# Designing a minibinder for a Chitinophaga plug domain protein

The target is a TonB-dependent receptor plug domain-containing protein from Chitinophaga.

Target sequence: MKWTVLCVILLAAFSAQAQTGTPENGSPENDSTFYVVDSVAVGLGSMHDLSPEKIASISVVSGAGVVRKYGERAANGVIYIETKVFARKHYTALFANSSAAYKQLLTENKGDDTHFAYVLNGRLLTINPEGELSAIQLTELRAISVMQPKDLQRIYGVKDKVAGVLITTSTSSGAAHGGGGVITAK

Starting binder sequence: MLKKILQWLREFLGYIFKRRGVDFDEVLEKFEEKEEKDEEEAIEEFEEFLKKYGIGFKVKDFD

Folding the sequences together gives this model.
Amino acid sequence: MKWTVLCVILLAAFSAQAQTGTPENGSPENDSTFYVVDSVAVGLGSMHDLSPEKIASISVVSGAGVVRKYGERAANGVIYIETKVFARKHYTALFANSSAAYKQLLTENKGDDTHFAYVLNGRLLTINPEGELSAIQLTELRAISVMQPKDLQRIYGVKDKVAGVLITTSTSSGAAHGGGGVITAK
Amino acid sequence: MLKKILQWLREFLGYIFKRRGVDFDEVLEKFEEKEEKDEEEAIEEFEEFLKKYGIGFKVKDFD
Repeated sequence: MKWTVLCVILLAAFSAQAQTGTPENGSPENDSTFYVVDSVAVGLGSMHDLSPEKIASISVVSGAGVVRKYGERAANGVIYIETKVFARKHYTALFANSSAAYKQLLTENKGDDTHFAYVLNGRLLTINPEGELSAIQLTELRAISVMQPKDLQRIYGVKDKVAGVLITTSTSSGAAHGGGGVITAK
Repeated sequence: MLKKILQWLREFLGYIFKRRGVDFDEVLEKFEEKEEKDEEEAIEEFEEFLKKYGIGFKVKDFD
């Protein structure tokens, strides 16, 4: 199973003594939930400054691969949290590598996409574009195009943006979303 | 299993949503009840719930 394992390389600290956190009678919660925020392992207490407005996405990841990557603390899975700042770096790189027009647009704006409007599969993203855009996998990505501000306003009613970025993805699973809309379109 | 996932996330999401005035314990109870009926549907609905608050959610396997 191929997953875009973002910041993979950090498997440094091996196995001193593997018997910490003994799952004994009366302490099943001694296994702290294992959190990774933007590729950095953290404890719950270290996340006091992390507000919902800064979070782009949450992923619950399990399987043998997470134990290989994060050690036995991840035996029950990992909660991976991606902030909006980190997500933006990820999806802008993905789109720039997939579309020369987007790369040029991003370069003309000095890497700053805050003045772009994003349209995903015909839907204007307003609440959390970072979360939805960061969730797009390379294998799902079908097309990226850049729309001029005039057309952006005419079609989507958007003002005060320097460009629109239209993204088309495929359905990666068999699950329907949005109440059976246009799922089988080519 | 959504119930296990929700237990893992309870403190984290409860902490985060408390700052927005959301009683996440009520939310958990609702989705735990839905899981008893149809786990796959409950996961999809939980994903949609978090999307309304601007949070992406996915459950993945990494082998």

All structures and outcomes here are computed predictions, untested by experiment.

## The binder's strand and helices

Q: Binder F57 rests against target I58 and V60, while binder D61 grazes target S62. Is F57T+D61L predicted to bind more tightly or more loosely than the starting design?

A: Far more loosely. The candidate has no reliable placement on the target. Threonine may cover that hydrophobic patch poorly, though D61L could also be responsible.

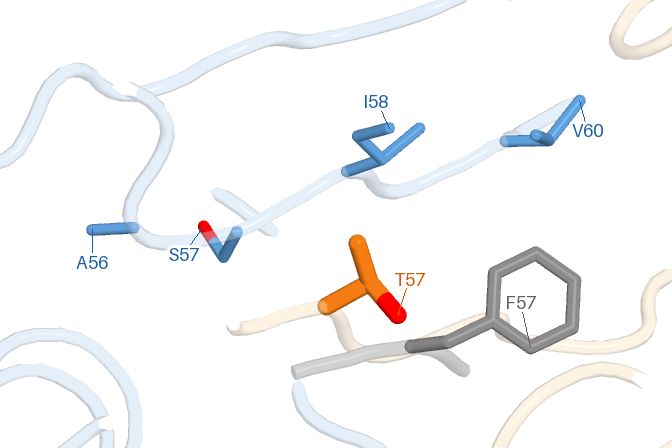
F57T is shown near target I58 and V60, with the old side chain gray, the new one orange and target residues blue. Dashes in these pictures mark polar contacts in a single prediction; only those that persist from model to model count as bonds in the text.

Q: Binder K4 makes no lasting contact, and binder K51 lies near the similarly charged target R123. After K4I+K51Y, does predicted binding strengthen or weaken?

A: Apparently neither. The binder shifts, and Y51 meets target I127 and N128 and hydrogen-bonds to E132, while I4 stays uninvolved. These contacts bring no net gain, so the starting design remains the current lead.

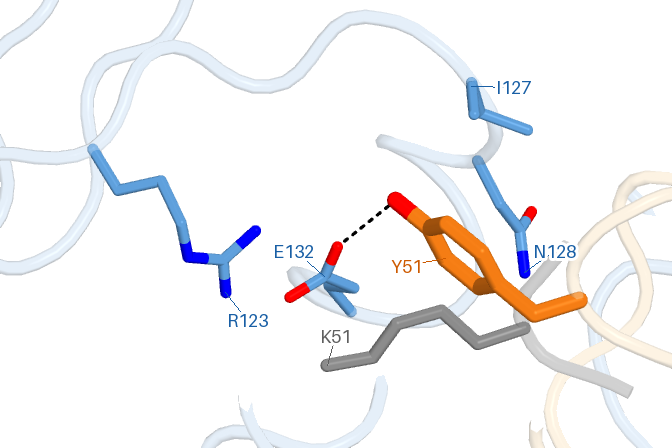
K51Y is shown with target R123, I127, N128 and E132.

Q: Binder L9 sits against target I79, and binder R19 brushes target H48 and S51. Does L9Y+R19E improve predicted binding?

A: No, it makes it worse, and the binder's position becomes uncertain. Tyrosine may crowd the hydrophobic surface, or the charge reversal may be unfavorable.

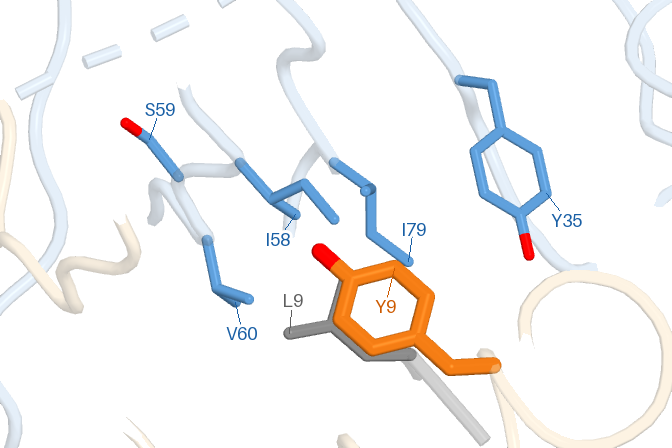
L9Y is shown near target I58, V60 and I79.

Q: Binder F12 nestles among target Y35, L44, M47, L50, I55 and I81. Binder R20 touches target P52 and forms a salt bridge with E53. If built, would F12V+R20D be expected to beat the current lead?

A: Probably not; they would be even. V12 keeps only target M47, D20 disengages, and the shifted binder loses packing at W8, L9 and E11. The contacts do not explain why so much loss is tolerated.

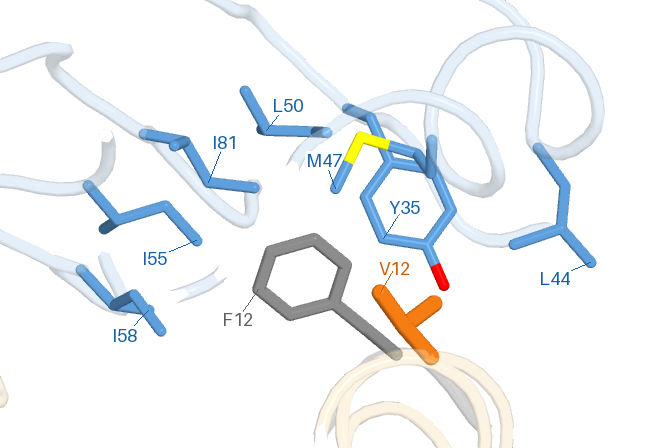
F12V is shown with target Y35, L44, M47, L50, I55 and I81.

Q: Binder F12 occupies that same pocket, and the binder's loop residue I55 lies against the target's I55 and I58. Does F12M+I55Q give a tighter or looser predicted complex?

A: A much looser one, with no dependable binding arrangement. Since valine was tolerated at binder position 12, suspicion falls on the polar glutamine facing two isoleucines, although neither replacement is isolated.

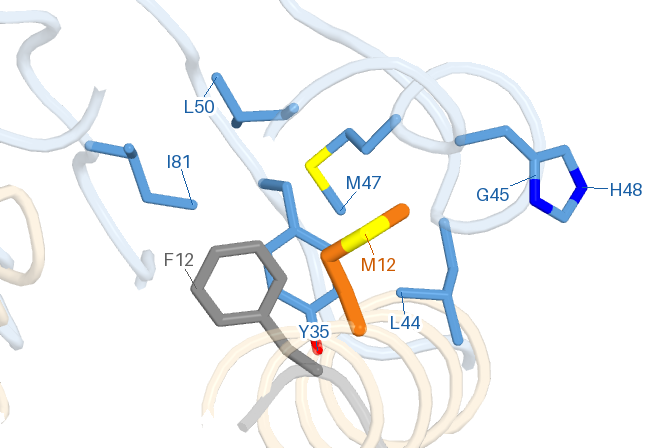
F12M, laid onto the earlier design's pose, is shown near target Y35, L44, M47, L50 and I81.

Q: Binder W8 contacts target V60, N76 and G77 and makes a backbone hydrogen bond to Y35, while binder R20 pairs with target E53. After W8T+R20H, is the target predicted to be held more or less avidly?

A: Binding looks unchanged. T8 keeps the backbone bond and meets target T33 and I79, while H20 only skims P52 and E53. Binder D61 gains a hydrogen bond to target S62, which may offset some loss.

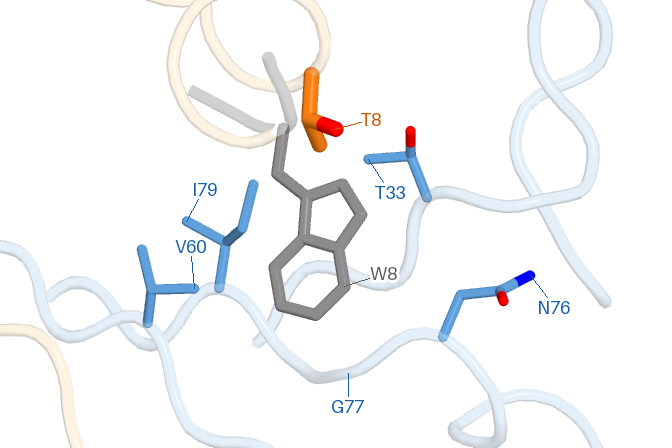
W8T is shown with target T33, V60, N76, G77 and I79.

Q: Binder I5 touches target V60, and binder K58 pairs through its backbone with target I58 and V60. Does I5L+K58Q help predicted binding?

A: Yes, and this candidate becomes the current lead. In a shifted pose, L5 also reaches target N76 and G77, while Q58 keeps the strand pairing and adds a hydrogen bond to target S59. Either gain might outweigh losses elsewhere, such as binder W8's contact with target V60.

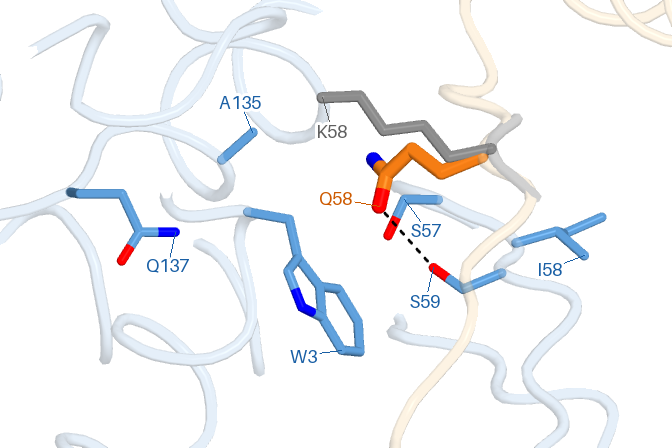
K58Q is shown near target S57, I58 and S59.

Q: Binder F62 lies against target G65 and V66, with backbone bonds to S62, A64 and G65. Would F62A be expected to outdo the current lead?

A: Probably not; they would be level. A62 loses target V66 but keeps G65 and the backbone bonds, suggesting that the main chain matters more here than the ring.

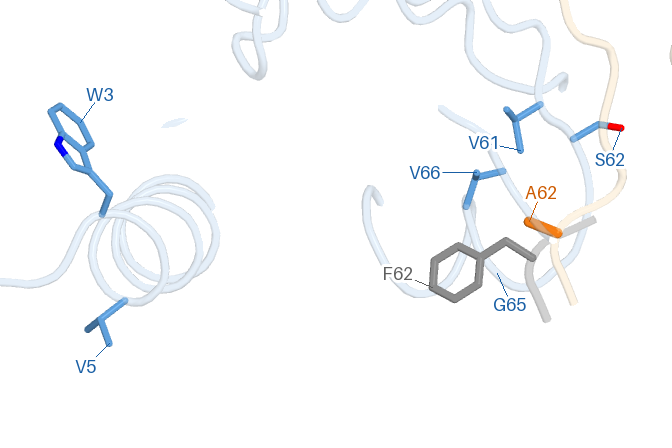
F62A is shown near target S62, G65 and V66.

Q: Binder W8 now touches target S32, T33 and N76 and bonds to Y35 through the backbone. Binder G56 pairs with the backbone of target A56 and I58. Is W8R+G56L predicted to bind more tightly or more loosely?

A: More tightly, and both replacements join the current lead. The pose shifts, R8 touches target T33 and forms a salt bridge with D31, and L56 keeps the pairing while adding contact with target S57 and G131. Charge attraction could help, as could leucine's greater suitability for a strand; their shares are unknown.

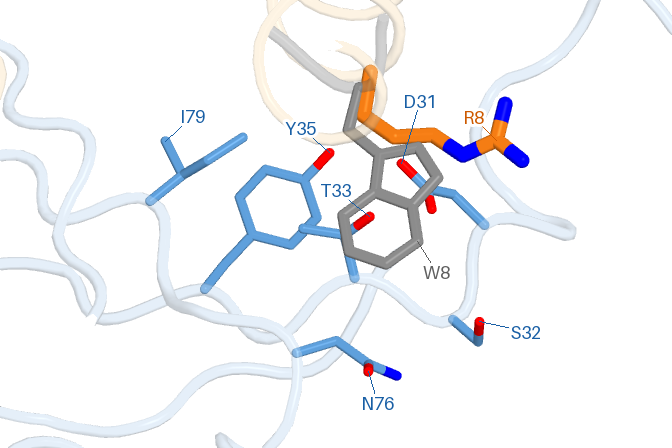
W8R is shown with target D31, S32, T33, Y35 and N76.

## The first helix and its neighbors

Q: Binder F17 rests on target P52. After F17R, does predicted binding rise or fall?

A: It falls. R17 finds no lasting partner, although binder R8 and F12 gain contacts. A flexible, charged chain is probably a poor substitute for an aromatic face against proline.

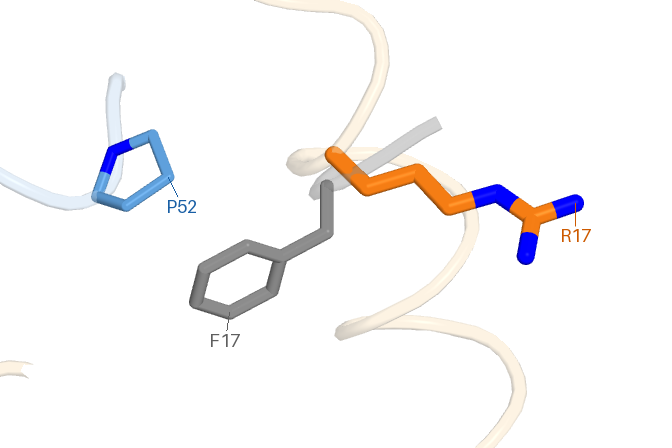
F17R is shown with target P52.

Q: Binder L9 now presses against target I58 and I79. Does L9A improve predicted binding?

A: Yes, and it is carried into the current lead. A9 only brushes target V60 and I79, but the binder shifts so that its F12 and L13 reach target I58. A smaller side chain may let the helix settle better, which would also fit the setback with L9Y+R19E.

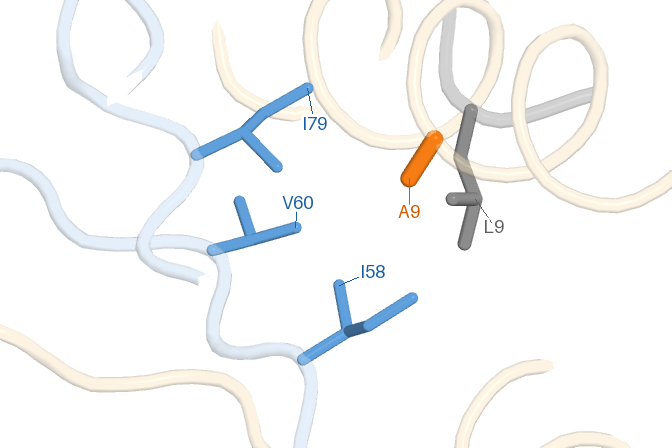
L9A is shown with target I58, V60 and I79.

Q: Binder R20 touches target P52 and pairs with E53, while D25, on the binder's second helix, has no regular target partner. Would R20D+D25W be expected to beat the current lead?

A: Probably not; it would fall short. D20 keeps target P52 but loses the salt bridge, and W25 makes no lasting contact. Repulsion from target E53 is plausible, but R20D was tolerated alongside F12V, so D25W or the changed pose may matter.

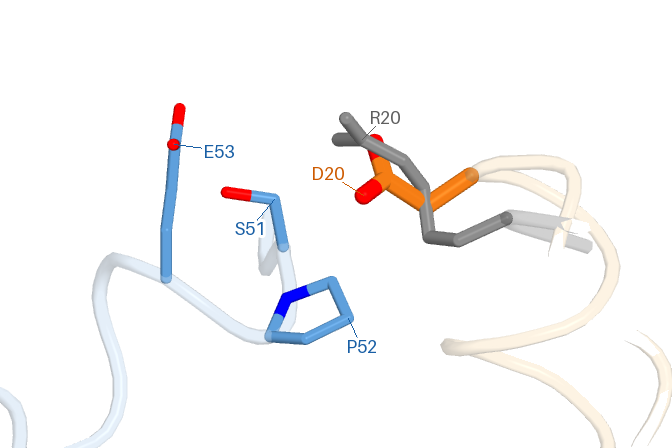
R20D is shown with target S51, P52 and E53.

Q: Binder R20 has its salt bridge to target E53, and binder D61 skims target S62 and G63. Is R20H+D61R predicted to bind more tightly or more loosely?

A: Neither; it does about as well. H20 sits against target S51 and P52, and R61 against G63. The salt bridge again appears dispensable, perhaps offset by this packing.

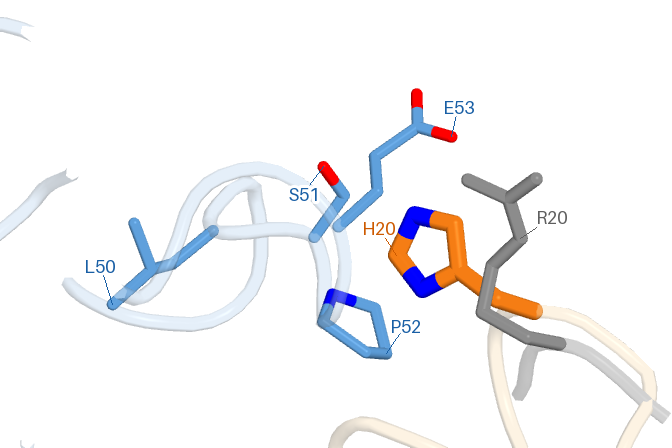
R20H is shown with target S51, P52 and E53.

Q: Binder F17 still covers target P52. After F17V, is predicted binding stronger or weaker?

A: Much weaker. V17 loses the proline, and binder R19, R20 and G54 lose polar links to target H48, E53 and K84, respectively. Valine is hydrophobic, but probably too short to anchor this region, and it suits helices poorly.

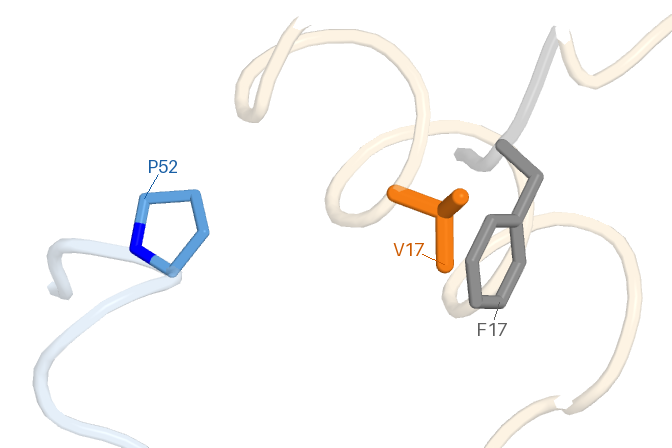
F17V is shown with target P52.

Q: Binder R20 contacts target P52 and E53, while E47, on the binder's third helix, makes no lasting target contact. Does R20H+E47D improve predicted binding?

A: No, it worsens it. The pose shifts, H20 again meets target S51 and P52, and D47 stays uninvolved. Because R20H appears in two neutral candidates, E47D is the likelier cause, perhaps through aspartate's lower helix preference.

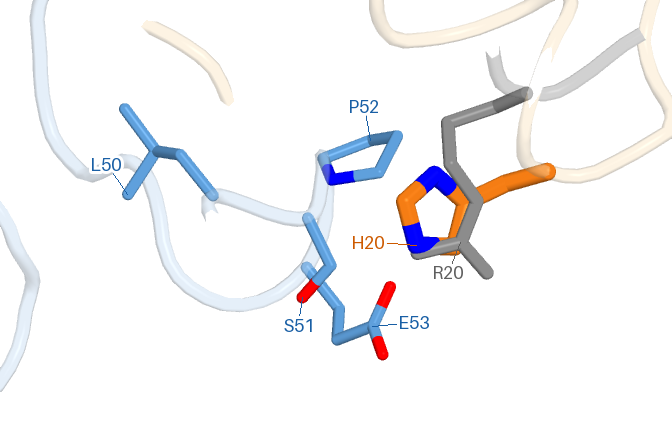
R20H is shown near target L50, S51, P52 and E53.

## The end of the binder's strand

Q: Binder F62 now touches target K69 as well as G65 and V66, and retains its backbone bonds. Would F62A be expected to beat the current lead in this setting?

A: Probably not; they would be even. A62 touches target G65 and keeps backbone bonds to S62 and G65, though not A64. Again the ring seems to contribute little.

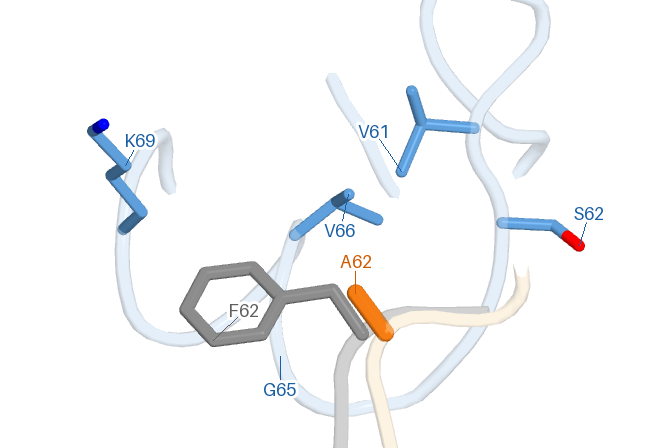
F62A is shown with target S62, G65, V66 and K69.

## What this target wants

The best design carries I5L+W8R+L9A+G56L+K58Q. It is predicted to bind far better than the starting design, with a confidently modelled interface.

Final binder sequence: MLKKLLQRAREFLGYIFKRRGVDFDEVLEKFEEKEEKDEEEAIEEFEEFLKKYGILFQVKDFD

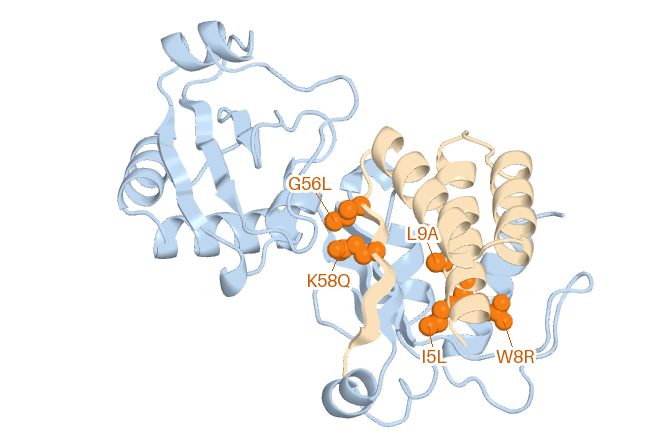
The final complex shows the target in pale blue, the binder in pale orange and the changed side chains as orange spheres.

The predictions favor a binder strand whose positions 56, 58, 60 and 62 pair with the target backbone from A56 to G65. Hydrophobic binder I55 and F57 cover target I55, I58 and V60, and candidates making either polar fare far worse, though always with another replacement. Leucine at binder position 56 and a hydrogen-bonding glutamine at 58 suit this strand, while 62 needs no ring.

On the first helix, the predictions favor a small residue at 9, with L5, F12 and L13 supplying hydrophobic packing, and phenylalanine at 17 against target P52. Binder R8 arrived with a partner replacement, and its salt bridge is absent from the final model, so its own value is uncertain. The salt bridge from binder R20 appears optional.

The clearest replacements to avoid are valine and arginine at binder position 17. Bulk at 9 also looks unfavorable, and extra contacts alone, as at 51, do not ensure better predicted binding.